A nanobody against a Plantibacter ANTAR domain protein

The nanobody covers a largely helical surface on an ANTAR domain-containing protein from Plantibacter, where aliphatic side chains and a tryptophan lie among acidic and other polar residues. The structures and outcomes described here are all computed predictions, and no affinity has been measured.

Target sequence: MLTPEDEATAQAIVEELQTWDDVKRRRVLYQLAREVVESNGMNLDSAHAITSVGRTFGVDFMEAAAILRGAAEDVADERGHR

Starting nanobody: EVQLVESGGGLVQPGGSLRLSCAASGYTLIGYVTGWYRQAPGKGREFVAAIVAGDFTIYADSVKGRFTISRDNSKNTVYLQMNSLRAEDTAVYYCAALSLVAGNSLYWGQGTQVTVSS

This is the structural model for those sequences.
Amino acid sequence: MLTPEDEATAQAIVEELQTWDDVKRRRVLYQLAREVVESNGMNLDSAHAITSVGRTFGVDFMEAAAILRGAAEDVADERGHR
Amino acid sequence: EVQLVESGGGLVQPGGSLRLSCAASGYTLIGYVTGWYRQAPGKGREFVAAIVAGDFTIYADSVKGRFTISRDNSKNTVYLQMNSLRAEDTAVYYCAALSLVAGNSLYWGQGTQVTVSS
Repeated sequence: MLTPEDEATAQAIVEELQTWDDVKRRRVLYQLAREVVESNGMNLDSAHAITSVGRTFGVDFMEAAAILRGAAEDVADERGHR
Repeated sequence: EVQLVESGGGLVQPGGSLRLSCAASGYTLIGYVTGWYRQAPGKGREFVAAIVAGDFTIYADSVKGRFTISRDNSKNTVYLQMNSLRAEDTAVYYCAALSLVAGNSLYWGQGTQVTVSS
């Protein structure tokens, strides 16, 4: 349901997220990637979702993919040591 | 389709506490920013707090230090812990969810009344 007010609200939220510094945006993307891997596993849908969110945060495709891969490795390590 | 149901509102004395809950259903979408807005009588809708993946949070200045937003992914629920409540916190509180992945879809709950009165 998107009224003009809802569109403005959605845009304001996106703009607020985009004011975060580079380090914070990448940490958020990393944590999102972990959540994706924990719930859905490592697959093409997960990669598309994370790189899409990465674009919103100004994180290029290759870096977003690297962040996702690192998150998947970390999740696997945690499960293997526990 | 996403559905959001708020609960936890009520009448409380100044200085008191309430915890609001927003339970989401009908989805398994990644990349939502979930949060709370409020609307007092005769005023516009005001941002309160939002949470994004990894428990990264945003608060309006008027509630910092008093309100805490959190979520439980296993229950698909977001919480707003409201402490040190003041009369000016009186409003209808709405849960909202914004998808970051697909087209900036925004969903609203129906609202829960919070009244802070002596």

Numbering runs sequentially along each chain, without an antibody scheme. In the starting model, CDR1 reaches the target's Ile13 and Val36, CDR2 covers its Trp20 and Val28, and CDR3 extends from its Asp6 to its Val53. Every substitution is in the nanobody, and each mutant is compared with the parent sequence, meaning the best design so far.

Mutant 1. With Gly31 to Asp, Ile58 to Gly and Leu106 to Ile, we'd expect binding to be much weaker than the parent's. No reliable pose emerges. Glycine removes the side chain that lay against the target's Glu16 and Trp20, a plausible cost, but the three substitutions cannot be separated.

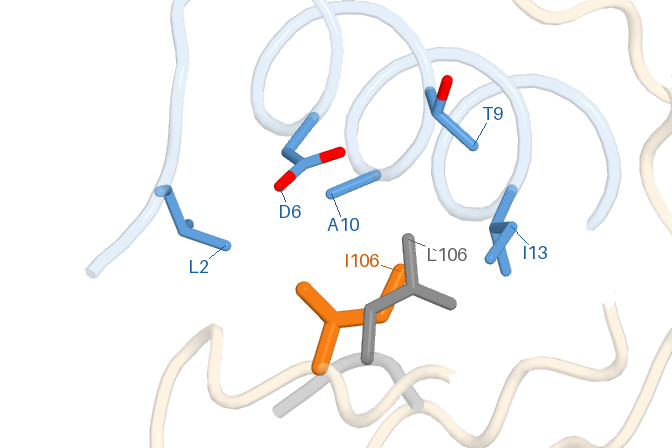
Leu106 to Ile near the target's Asp6 and Thr9, with the old side chain gray, the new one orange and target residues blue. In every panel, a dashed line is a polar contact in that particular model; the text follows the consensus of the predictions, so the two can differ.

Mutant 2. Think of Gly31 to Asp with Thr57 to Pro as a predicted downgrade to binding. The pose is again uncertain. Gly31 grazed the target's Leu32, an unpromising neighbor for a carboxylate. Thr57 had no consistent contact, though proline could distort CDR2.

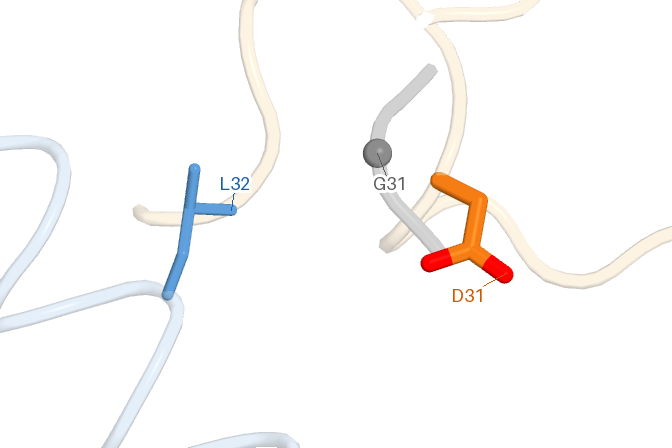
Gly31 to Asp beside the target's Leu32.

Mutant 3. According to the prediction, combining Ala53 to Met, Gly54 to Tyr and Leu106 to Phe gives far worse binding than the parent's. Ala53 sat against the target's Gln31 and Leu32, with Gly54 alongside. All three replacements add bulk, so crowding is possible, but there is no trustworthy pose to check.

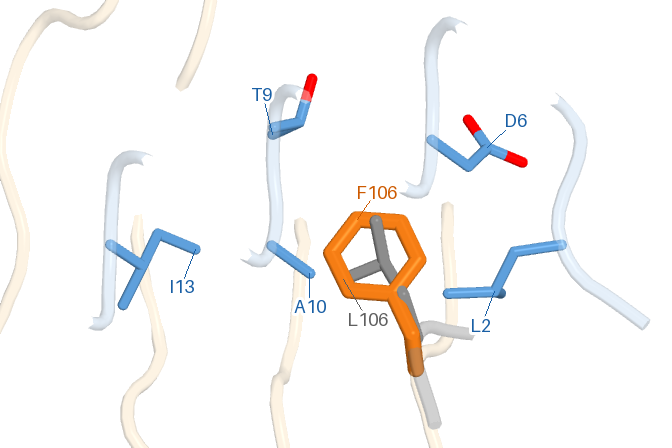
Leu106 to Phe near the target's Asp6, Thr9 and Ala10.

Mutant 4. What Gly54 to Glu, Ile58 to Arg and Asn104 to Leu together do to modelled binding is weaken it. The complex is not confidently placed. Glu54 might repel the target's nearby Glu35, and Arg58 replaces a compact hydrophobic contact with its Trp20, but either explanation is conjecture.

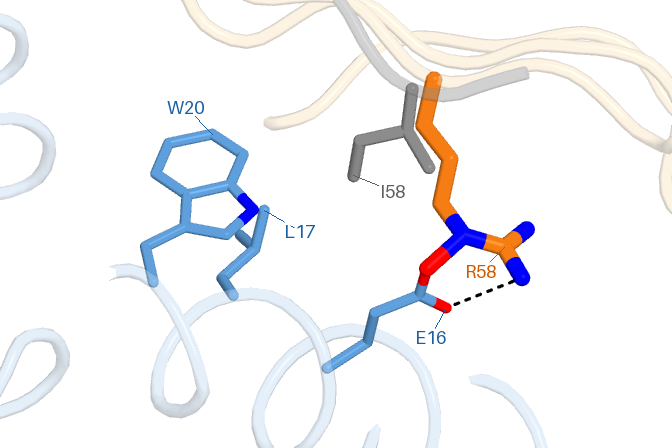
Ile58 to Arg near the target's Glu16, Leu17 and Trp20.

Mutant 5. Next come Ile30 to Thr, Val33 to Pro and Leu98 to Trp; relative to the parent, predicted binding deteriorates. The original side chains made hydrophobic contacts with the target's Val36, Ile13 and Ala10. All are disturbed at once, and no dependable pose shows which matters.

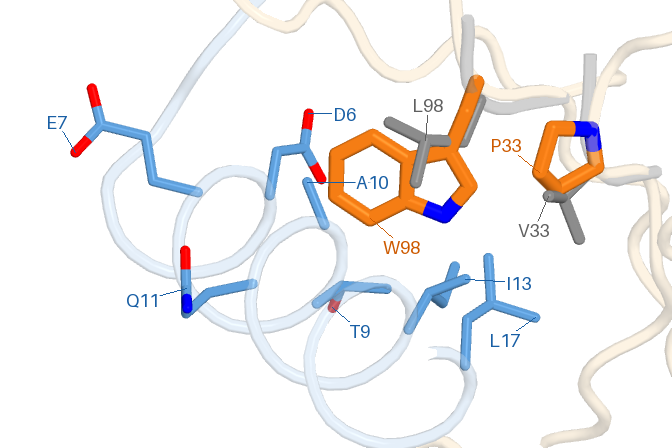
Leu98 to Trp and Val33 to Pro, laid onto the parent's pose near the target's Ala10, Ile13 and Leu17.

Mutant 6. In this binder, Val52 to Arg sharply reduces predicted binding. Valine nestled against the target's Trp20 and Val28, and the mutant has no convincing pose. This single substitution suggests that the hydrophobic patch cannot accommodate a long, charged side chain.

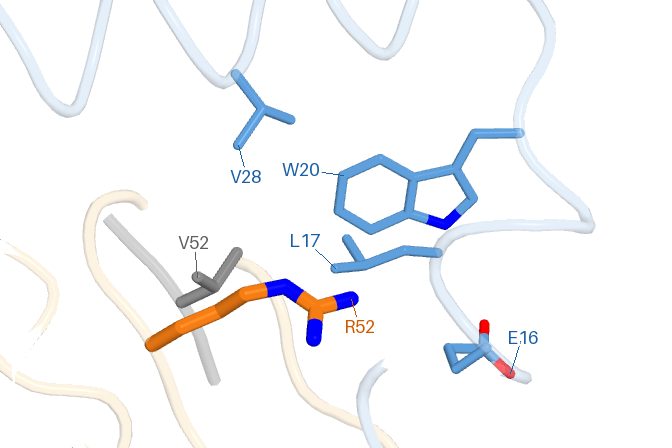
Val52 to Arg near the target's Trp20 and Val28.

Mutant 7. For Gly31 to Leu, we'd expect binding to be stronger than the parent's. Where glycine only brushed the target's Leu32, leucine rests on its Val36. Ile30 gives up its own contact with that valine, and Leu100 loses the target's Leu17, but covering nonpolar surface from position 31 apparently outweighs both. This becomes the parent sequence.

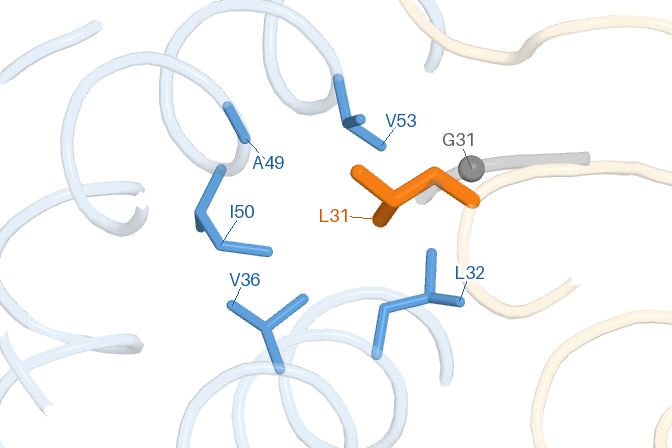
Gly31 to Leu among the target's Leu32, Val36 and Val53.

Mutant 8. Think of Leu100 to Ile as a large downgrade to predicted binding. Leucine contacts the target's Val53 and Phe57 and makes a backbone hydrogen bond to its Thr56. Isoleucine keeps only the Val53 contact, and Val33 also loses the target's Leu17. Branching closer to the backbone probably spoils the loop's fit.

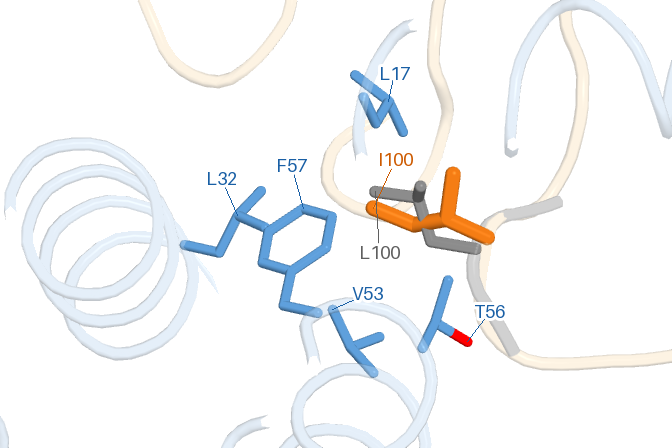
Leu100 to Ile beside the target's Val53, Thr56 and Phe57.

Mutant 9. According to the prediction, Gly54 to Ser binds about as well as the parent. Glycine's backbone hydrogen bond to the target's Glu35 gives way to a marginal contact, at no evident cost. The parent keeps glycine.

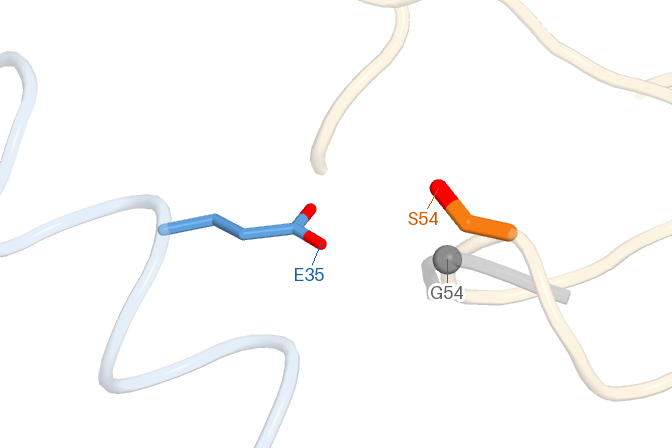
Gly54 to Ser beside the target's Glu35.

Mutant 10. What Leu98 to Tyr with Val101 to Leu does to computed binding is weaken it. Tyr98 retains the target's Ala10 and Ile13 and adds its Val14. Leu101 meets the target's Ala49, whereas valine skimmed its Ser52 and Val53, and Phe56 gains the target's Gln31. These added contacts do not explain the loss.

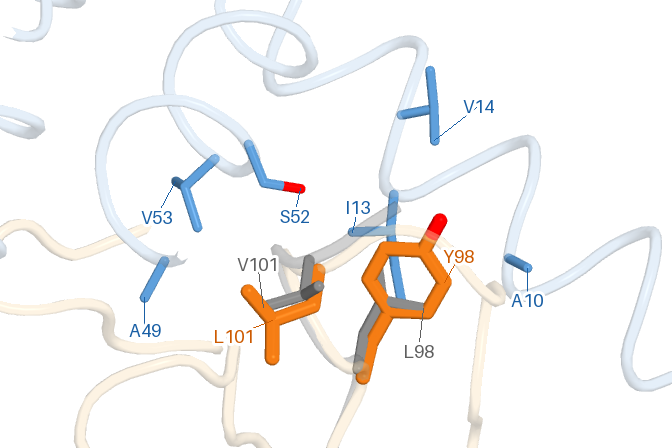
Leu98 to Tyr and Val101 to Leu, with the target's Ala10, Ile13, Val14 and Ala49.

Mutant 11. With Asn104 to Arg, predicted binding stays about level with the parent's. Asparagine made only glancing contacts, while arginine hydrogen-bonds to the target's Gln11. Val101 gains the target's Ala49 and Val33 loses its Leu17, so the changes may cancel. The parent stands.

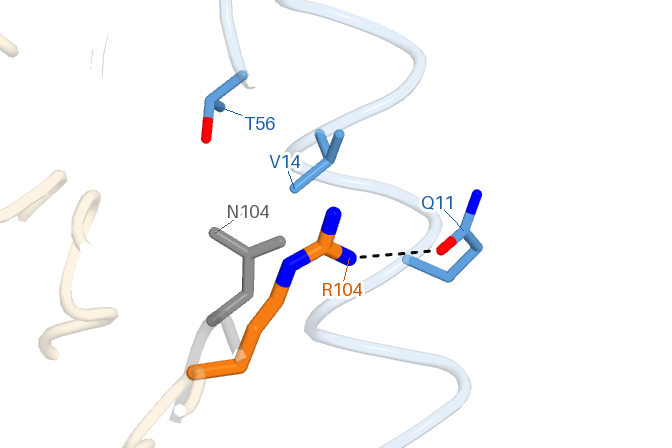
Asn104 to Arg near the target's Gln11, Val14 and Thr56.

Mutant 12. In this binder, Gly54 to Ser, Leu98 to Tyr and Asn104 to Arg together boost predicted binding. Ser54 keeps the backbone hydrogen bond to the target's Glu35 and adds one through its hydroxyl, a natural partner for a carboxylate. Tyr98 covers the target's Ala10 and Ile13, as leucine did, and Arg104 just reaches its Leu2. Val33, Phe56 and Ile58 lose the target's Leu17, Lys24 and Trp20, respectively. Serine and arginine were each neutral alone, and tyrosine is untested alone, so the gain belongs to the set. All three enter the parent sequence.

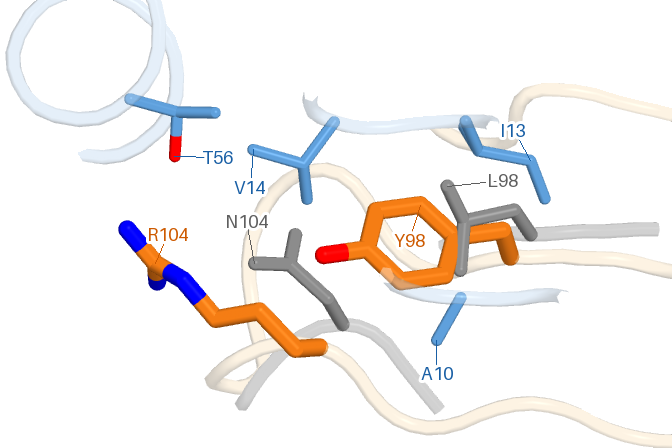
Leu98 to Tyr and Asn104 to Arg near the target's Ala10, Ile13, Val14 and Thr56.

Mutant 13. For Leu100 to Phe, we'd expect binding to be much weaker than the parent's. Phenylalanine preserves the contacts with the target's Val53, Thr56 and Phe57 and adds its Leu17, so the contacts offer no explanation. Taken with the isoleucine result, this suggests a site selective for leucine's shape.

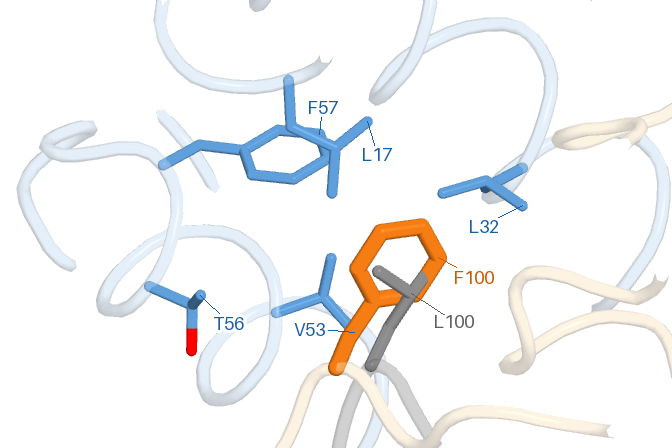
Leu100 to Phe among the target's Leu17, Val53, Thr56 and Phe57.

Mutant 14. Think of Phe56 to Ile with Leu106 to Tyr as a major downgrade to modelled binding. Phe56 spanned the target's Arg27, Val28 and Gln31, but isoleucine reaches only Val28. Tyr106 trades the target's Asp6 and Thr9 for its Leu2 and Ala10. Tyr98 also loses the target's Ile13, and Trp108 its hydrogen bond to the target's Asp6. Either substitution could be responsible.

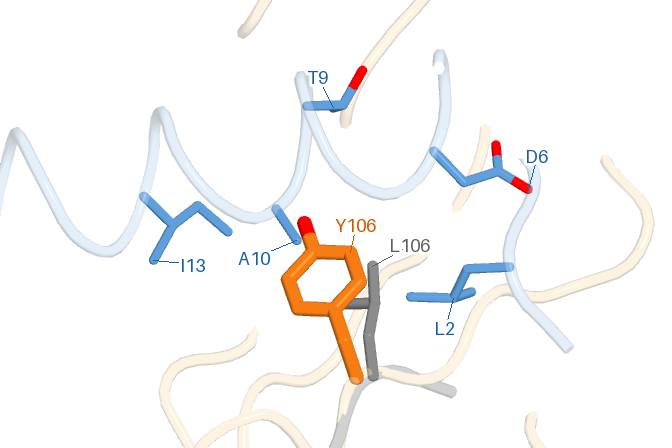
Leu106 to Tyr near the target's Leu2, Asp6, Thr9 and Ala10.

Mutant 15. According to the prediction, Phe56 to Ser, Tyr98 to Asn and Arg104 to Tyr make a worse binder than the parent. Ser56 retains only the target's Val28. Asn98 hydrogen-bonds to the target's Gln11 and Ala10 backbone and touches its Val14, while Tyr104 finds no steady partner. The framework gains contacts, but Ile58 and Leu106 lose theirs. The new polar bonds seem not to repay the lost packing.

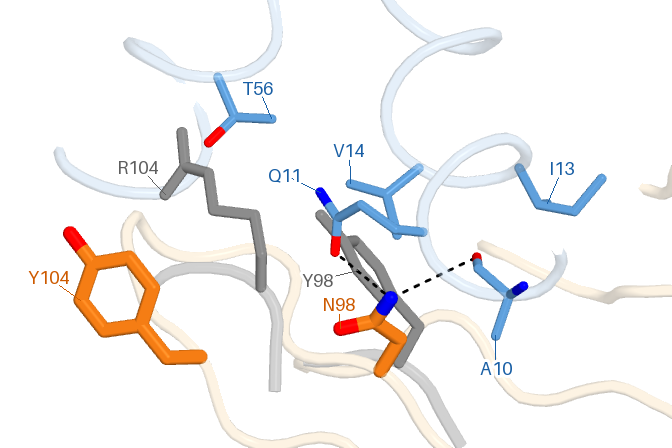
Tyr98 to Asn and Arg104 to Tyr near the target's Ala10, Gln11, Ile13 and Val14.

Mutant 16. What Ala53 to Gly, Asp55 to Ser and Leu106 to Ile do to predicted binding is weaken it. Without its methyl group, position 53 no longer sits snugly on the target's Gln31 and Leu32, and Asn73 loses a hydrogen bond to the target's Glu35. Position 55 had little contact to lose, and Ile106 keeps the target's Asp6 and Thr9. The contacts point toward Gly53, without isolating it.

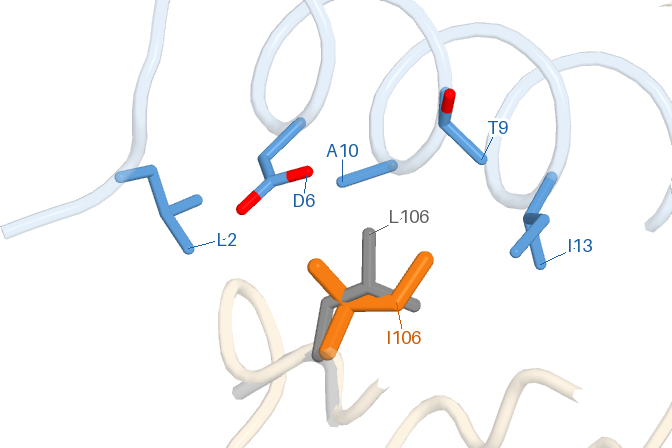
Leu106 to Ile beside the target's Asp6 and Thr9.

Mutant 17. With Leu106 to Arg, predicted binding deteriorates severely relative to the parent. Leucine's packing against the target's Asp6 and Thr9 gives way to faint contacts with its Leu2, Glu7 and Ala10. The pose shifts, and Trp108 loses its hydrogen bond to that aspartate. Despite the acidic neighbors, this position appears to need compact packing more than positive charge.

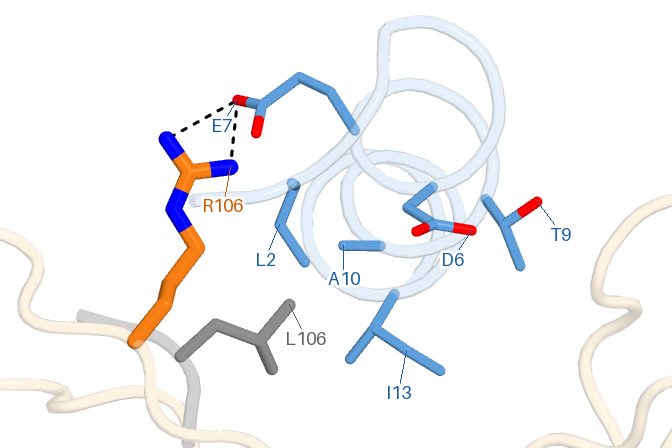
Leu106 to Arg near the target's Asp6, Glu7 and Thr9.

Mutant 18. In this binder, Ile58 to Leu does not appreciably alter predicted binding. Both isomers lie against the target's Glu16, suggesting a site tolerant of either shape, although Ser54 loses its backbone bond to the target's Glu35. The parent keeps isoleucine.

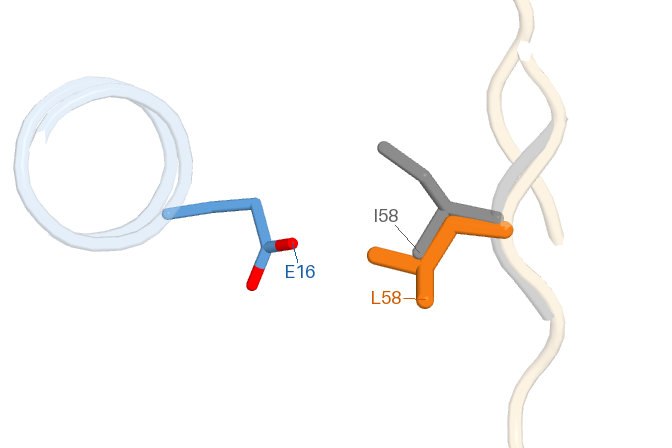
Ile58 to Leu beside the target's Glu16.

Mutant 19. For Thr28 to Ser with Ala102 to Gly, we'd expect binding to be stronger than the parent's. Position 28 has no steady contact either way, and Gly102 comes only into fleeting contact with the target's Thr56. Glycine might let CDR3 settle more easily, but the contacts do not explain the gain or assign it to either substitution. Both are kept.

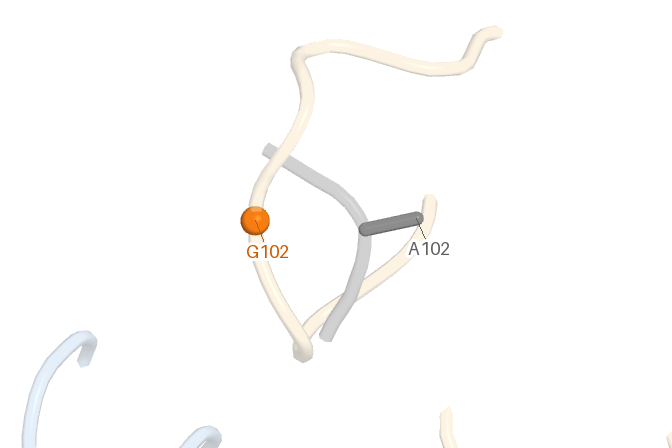
Ala102 to Gly, with no target residue close enough to be drawn.

Mutant 19 is the best design overall, with a confidently modelled interface and predicted binding far better than the starting nanobody's. It carries Thr28 to Ser, Gly31 to Leu, Gly54 to Ser, Leu98 to Tyr, Ala102 to Gly and Asn104 to Arg.

Final nanobody: EVQLVESGGGLVQPGGSLRLSCAASGYSLILYVTGWYRQAPGKGREFVAAIVASDFTIYADSVKGRFTISRDNSKNTVYLQMNSLRAEDTAVYYCAAYSLVGGRSLYWGQGTQVTVSS

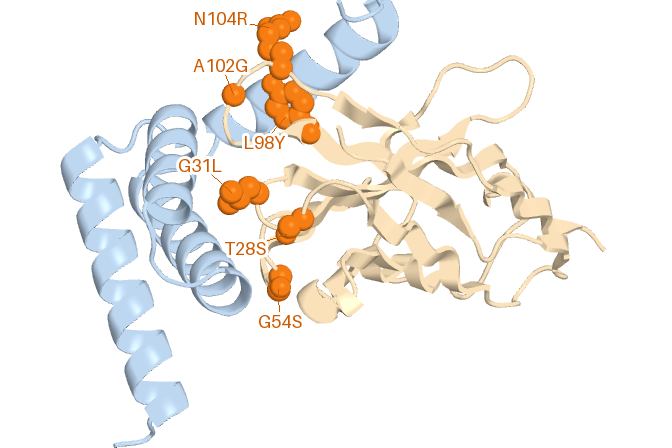
The whole final complex, with the target pale blue, the nanobody pale orange and side chains that differ from the start as orange spheres.

For this target, the predictions favor closely fitted hydrophobic side chains. The clearest evidence is for leucine at three binder positions: 31 against the target's Val36, 100 against its Leu32, Val53 and Phe57, and 106 against its Asp6 and Thr9. Valine at 52 suits the target's Trp20, and either isoleucine or leucine serves at 58. Evidence from combined substitutions also favors keeping Ala53, Phe56 across the target's Arg27, Val28 and Gln31, and Tyr98 over its Ala10, Ile13 and Val14.

Around that packing, the final model offers polar partners to the target's acids. The binder's Ser54, Arg71 and Asn73 engage Glu35, its Trp108 hydrogen-bonds to Asp6, and its Arg45 and Arg104 form salt bridges with Glu5 and Glu7, respectively. The predictions argue against arginine at binder positions 52 and 106, and against isoleucine or phenylalanine at 100, where even a conservative hydrophobic substitution is costly.